A glutamate on a helix, its charge set among hydrophobic neighbors, marks this site on a putative metal-dependent hydrolase from Flavobacteriales. The binder is a 120-residue nanobody. Every structure and binding effect here is computed rather than measured.

Target sequence: MMNLEQLKYPVGKFVKPESITKEIIDSAISEIENFPSLVKFEIQNLDEKDLQLKYRPEGWTITQVVHHCADSHINSYMRFKLALTENIPTIKPYEESLWAELPDNNLSPLVSLKLLEALHERWVYILKFSGKSCIG

Starting nanobody: QVQLQESGGGLVQAGGSLRLSCAASGSTSGLLVHGWYRQAPGKQRELLASILGLFFTDYADSVKDRFTISRDNAKNTVYLQINSLKPEDTAVYYCNSARASESGGQEDYWGQGTQVTVSS

Structure prediction before any mutation:
Amino acid sequence: MMNLEQLKYPVGKFVKPESITKEIIDSAISEIENFPSLVKFEIQNLDEKDLQLKYRPEGWTITQVVHHCADSHINSYMRFKLALTENIPTIKPYEESLWAELPDNNLSPLVSLKLLEALHERWVYILKFSGKSCIG
Amino acid sequence: QVQLQESGGGLVQAGGSLRLSCAASGSTSGLLVHGWYRQAPGKQRELLASILGLFFTDYADSVKDRFTISRDNAKNTVYLQINSLKPEDTAVYYCNSARASESGGQEDYWGQGTQVTVSS
């Protein structure tokens, strides 16, 4: 089960090397690989009125949550590639609340599901390749 | 109509744990968003945890390492596991469930609450 914190950091923050095992890494890769299917499962039978539900008071609609997942994972994927290709990369935080109010959040959440599917396919590919080459 | 009934509260010593249950009955079809709240005397009701469907959860920062929300779809029941309890967690705990209305709004349902008292 993934919560919003896990959605922001799907691979997790840096931890001490002795606390990271191959089993922990493989489990994280599996979670990233399965995430678009979980989103699809949750939204595939929802109609337009369901998608307007707010998941908490004063919070995002279900549509906004799905678009947020895409935005969050794009940022995490970019940070992952920067970490692989640079020493001490600059990481710019983003204003997720302001992003959730942008006009593209009015699109069907299926648009962001497609984005998540493609993004996670590329992400998993690098993770499995890097795992065989010693991720660290 | 939807009725929500909380259970599992009580008196517990600091450091202890409780599992709160919220059973839904009546016309429960379409309930999609569920949450647990609490209200201590003289304070505003605060959201602790929410779950969308079966998999998407969110937590208040103050409880995210100690509380776990989950849902048993077959029993129409939402749970809140509350661990490492502190006297500050003393409050009435309420569950909430919501669905879309046919008119395009949101129908929110609330339970009556269950008291949790944490002794030092």

Numbering is sequential along each chain, not an antibody scheme. Initially, the nanobody's CDR2 loop lies against that glutamate, target E42, while CDR1 meets target L46, L53, Y55 and I62, and CDR3 reaches target K49, L53 and K54. Edits always name binder residues, and each trial is built on and compared with the best design so far.

## Trial 1

Q: What do G53P in CDR2 and A100G in CDR3 do?

A: They are predicted to be very harmful. Binder G53 originally grazes target E42, and A100 rests on target K49. The variant cannot be placed reliably, so contacts cannot explain the loss.

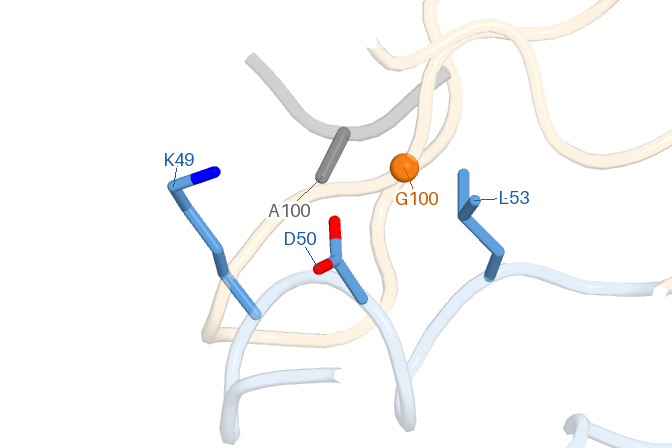
A100G overlaid on the earlier pose near target K49, D50 and L53, with the old side chain gray, the new orange and target residues blue. The close-ups each come from a single predicted structure, whose polar contacts are dashed; a bond that most other predictions lack is treated as absent in the text.

## Trial 2

Q: How does L32R in CDR1 fare alongside I51Q in CDR2?

A: The pair is predicted to be harmless, without a gain, and is not kept. Arginine trades packing on target I62 for a salt bridge to target D50, perhaps an even exchange. Binder position 51 goes from no steady contact to brushing target M1.

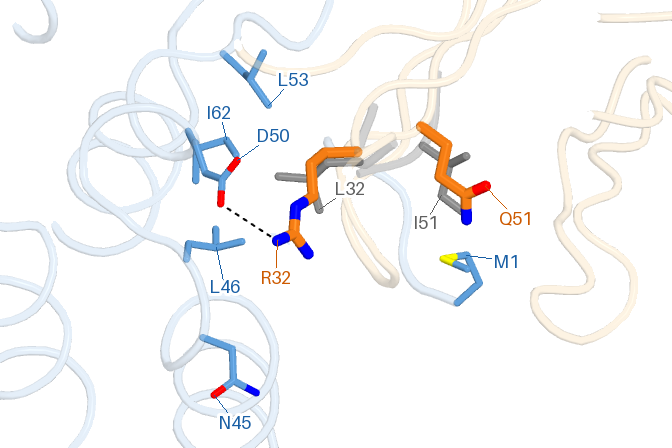
L32R and I51Q with target M1, L46, D50, L53 and I62.

## Trial 3

Q: What follows from L32I with G53A?

A: Predicted binding is about the same, and neither edit stays. Isoleucine still meets target L46 and L53, exchanging I62 for D50. Alanine, like glycine, hardly reaches target E42.

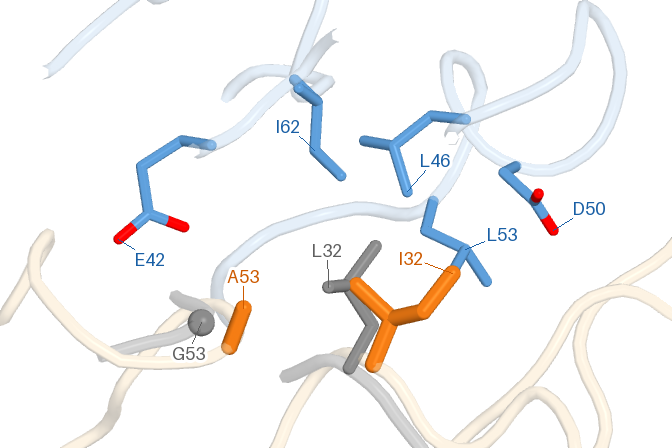
L32I and G53A with target E42, L46, D50, L53 and I62.

## Trial 4

Q: What happens when CDR3 takes A100R and Q106R?

A: The variant is a poorer predicted binder. Binder R100 adds contact with target Q52 and a hydrogen bond to target K49's backbone, while R106 adds target R56 and P57. Placing positive charge near the target's lysines and arginine may cost more than these contacts return.

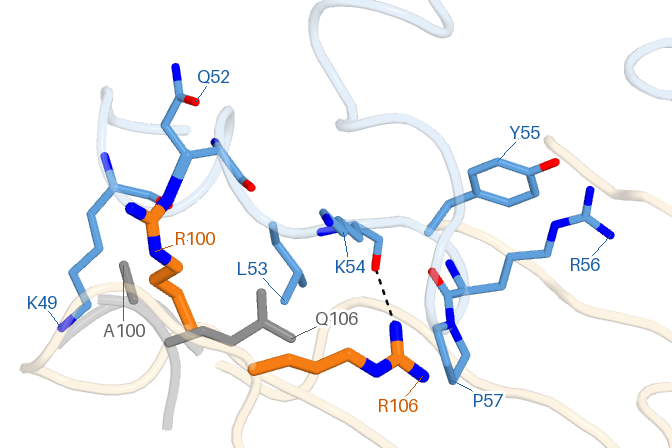
A100R and Q106R with target K49, Q52, K54, R56 and P57.

## Trial 5

Q: How do T57R in CDR2 and E107I in CDR3 affect the complex?

A: Their predicted effect is neutral, and they are dropped. Binder position 57 leaves target M1, N3 and L4 for a backbone hydrogen bond to target Y55. Position 107 has no steady contact either way.

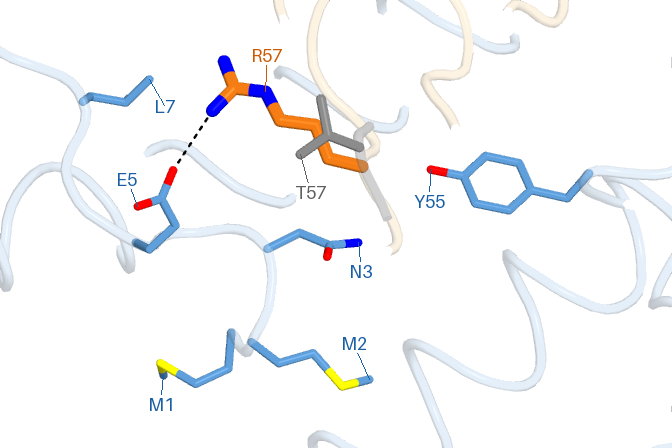
T57R with target M1, N3 and Y55.

## Trial 6

Q: What comes of H34W in CDR1 with E102D in CDR3?

A: Together they are predicted to be harmless but are not adopted. Binder position 34 stays off the interface. Aspartate turns a glancing contact with target K49 into a salt bridge, perhaps too exposed to water to matter.

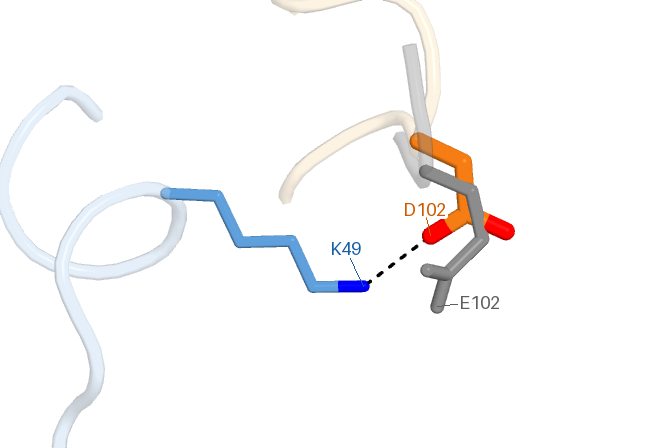
E102D beside target K49.

## Trial 7

Q: How does the design respond to V33F, F55D and Q106P, one in each CDR?

A: It becomes a far poorer predicted binder, with no dependable pose. The original residues pack against target L53 and Y55 and, through binder F55, target L38, F41 and E42. Aspartate could repel that glutamate, but no edit is isolated.

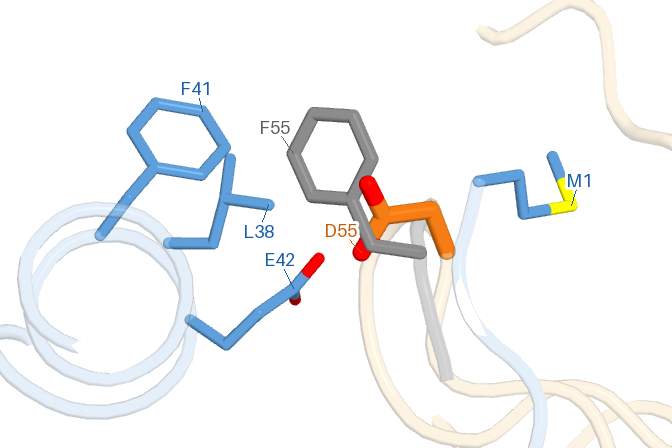
F55D overlaid on the earlier pose near target L38, F41 and E42.

## Trial 8

Q: What is the effect of G53L and L54V, neighbors in CDR2?

A: They are predicted to stabilize the complex greatly, giving a new best design so far. Binder L53 packs against target E42, which glycine only grazes. Position 54 swaps a backbone hydrogen bond to E42 for packing on target L38 and E42.

The pose shifts, bringing binder L52 onto target V65 and moving binder F55 from target F41 to F35. A closer hydrophobic fit plausibly explains the gain, though the credit belongs to the pair.

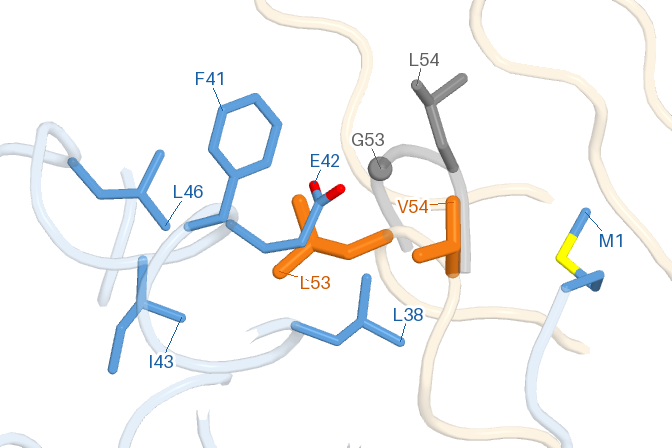
G53L and L54V with target L38, F41, E42 and L46.

## Trial 9

Q: Where do V33Q in CDR1 and F56Y in CDR2 lead?

A: To a better predicted binder, so both carry forward. Glutamine leaves target L53, keeps Y55 and hydrogen-bonds to the backbone of target R56. Tyrosine retains target W60 and V65, loses Y55, gains H68 and hydrogen-bonds to target E58. The new polar contacts may help, although the pose also moves.

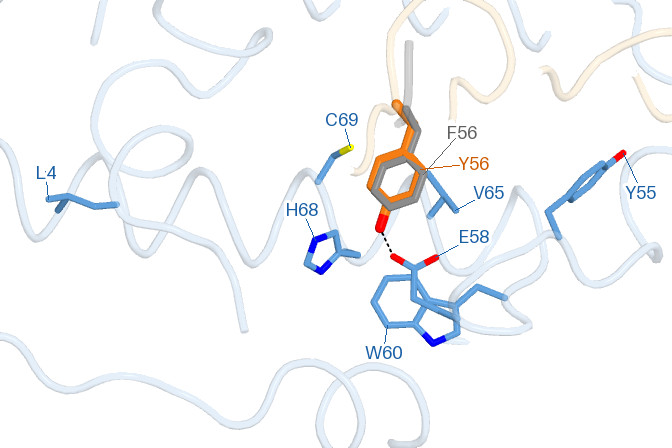
F56Y with target Y55, E58, W60, V65 and H68.

## Trial 10

Q: What do L53R, F55N and Y56N do together in CDR2?

A: They are predicted to destabilize the complex severely, and no trustworthy pose emerges. The replaced side chains cover a largely hydrophobic target surface including F35, V39, W60, I62 and V65, which probably suits these polar replacements poorly.

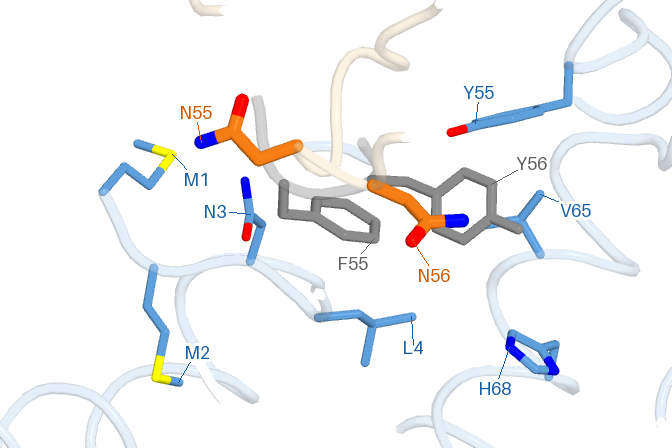
F55N and Y56N with target L4, Y55, V65 and H68.

## Trial 11

Q: How does F55A fare with A100G?

A: This is a much poorer predicted binder. Alanine at 55 keeps target F35 but loses V39, E42 and C69. Glycine at 100 exchanges target K49 and L53 for a backbone hydrogen bond to target Y55 as the pose shifts. Losing the ring is a likely cause, though A100G may contribute.

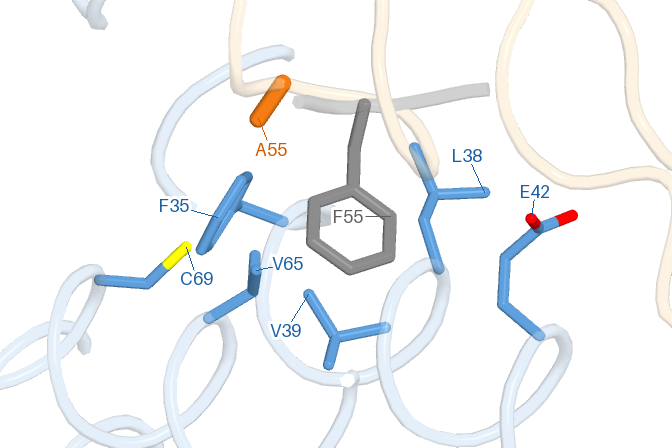
F55A with target F35, V39, E42 and C69.

## Trial 12

Q: What results from Q33L in CDR1 plus L53H and Y59E in CDR2?

A: The set is predicted to be very harmful. Binder position 33 loses its hold on target R56, and position 59 leaves target K13. Histidine replaces packing on target E42 and I62 with a hydrogen bond to E42's backbone. In the shifted pose, binder F55 loses target F35 and V39, which may explain part of the damage.

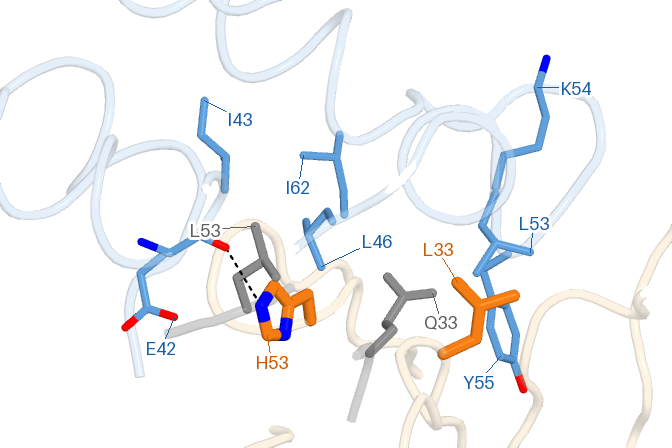
L53H and Q33L with target E42, Y55 and I62.

## Trial 13

Q: What happens with the larger side chains of L53W and F55Y?

A: The complex is predicted to be strongly destabilized, and the binder has no reliable placement. Beforehand, leucine fits against target E42 and I62, and phenylalanine against target F35, V39, E42 and C69. There may be no room for extra bulk or a buried hydroxyl.

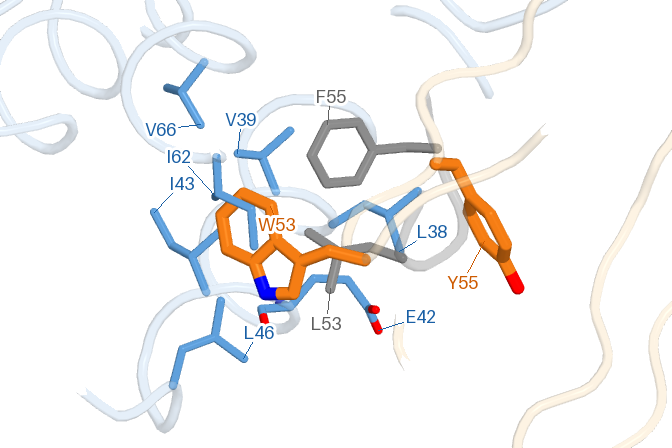
L53W and F55Y overlaid on the earlier pose near target V39, E42 and I62.

## Trial 14

Q: How do the polar edits L53N and V54S perform?

A: They make a far poorer predicted binder. Asparagine hydrogen-bonds to target E42 but loses I62, while serine gives up target L38 and scarcely meets E42. Binder F55 also leaves target F35. The new hydrogen bonds apparently cannot repay the lost packing.

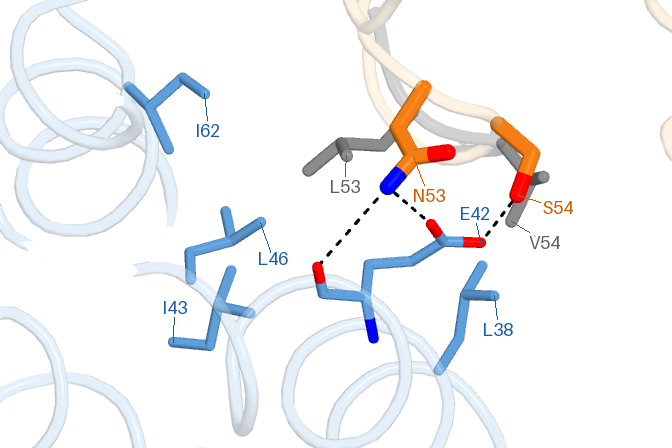
L53N and V54S with target L38, E42 and I62.

## Trial 15

Q: What do Q33T, V54T and Y56F bring?

A: They are predicted to be helpful and join the best design so far. Binder T33 hydrogen-bonds to the backbone of target Y55 instead of R56. Binder T54 loses target L38 but keeps packing on E42 and adds hydrogen bonds to it, plausibly because threonine combines valine's branching with a hydroxyl. Binder F56 trades target E58 for Y55, retaining W60, V65 and H68. The pose shifts, and no single edit can claim the gain.

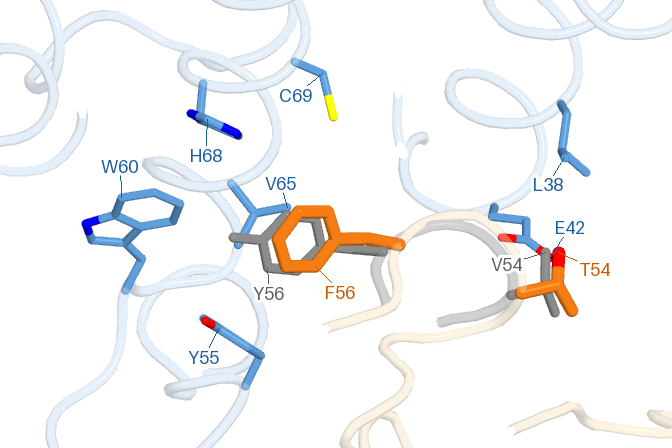
V54T and Y56F with target E42, Y55, W60, V65 and H68.

## Trial 16

Q: How does the design take T33V with T54D?

A: The pair is predicted to be highly harmful. Valine rests on target L53 and Y55 but lacks threonine's hydrogen bond. Aspartate loses all steady contact, possibly repelled by target E42.

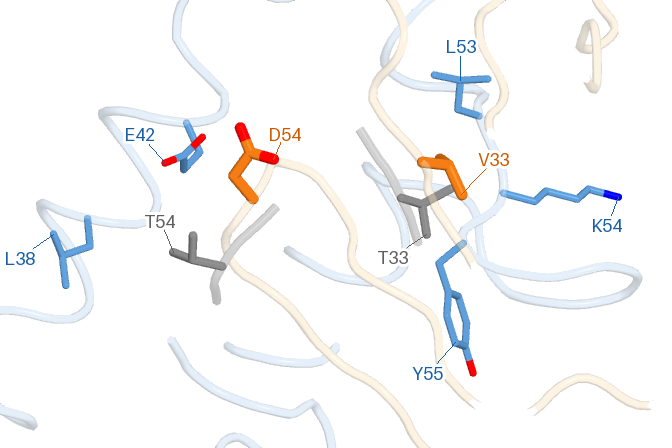
T33V and T54D with target E42, L53 and Y55.

## Trial 17

Q: What changes with R99A and S101N in CDR3?

A: They are predicted to be harmless, with no advantage, and are left out. Before and after, binder position 99 only skims target L53, and position 101 target K49.

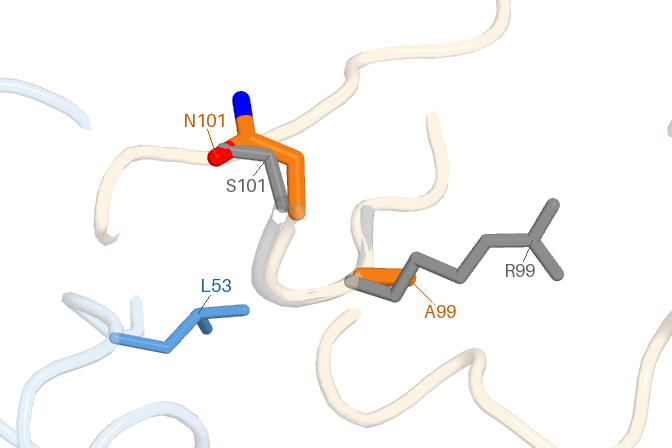
R99A and S101N near target L53.

## The final design

The overall best comes from trial 15 and is a far better predicted binder than the start. It carries V33T, G53L and L54T, with position 56 back at phenylalanine, and its interface is modeled with confidence.

Final nanobody: QVQLQESGGGLVQAGGSLRLSCAASGSTSGLLTHGWYRQAPGKQRELLASILLTFFTDYADSVKDRFTISRDNAKNTVYLQINSLKPEDTAVYYCNSARASESGGQEDYWGQGTQVTVSS

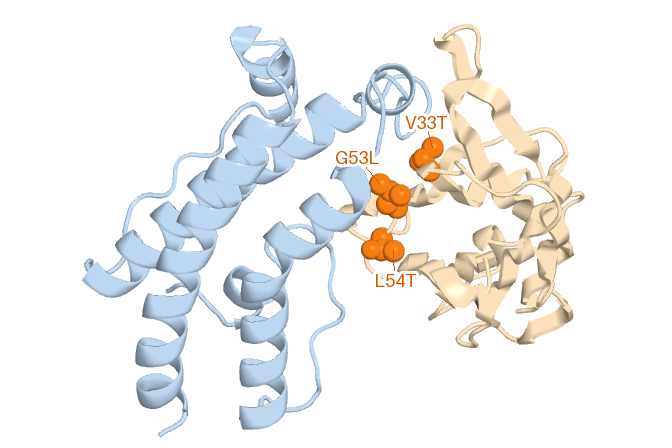
The final complex, with the target pale blue, the binder pale orange and side chains that differ from the start as orange spheres.

## What this target wants

The predictions favor a largely hydrophobic CDR2. Binder F55 sits among target F35, L38, V39, I43, V65 and C69, while an aromatic ring at binder 56 covers target W60, V65 and H68, supported by binder L52. Against target E42, they favor leucine at binder 53 and a small branched residue at 54, with threonine also offering hydrogen bonds.

Around this core, binder L32 packs on target leucines, a polar side chain at binder 33 bonds to the target's loop backbone, and binder D58 pairs with target R56. Binder position 32 tolerates change, and no trial editing CDR3 brings a predicted gain.

Because the edits come in groups, the cautions are inferences: avoid replacing binder F55, putting proline, polar or oversized residues at 53, placing an acid beside target E42, or adding arginines at binder 100 and 106.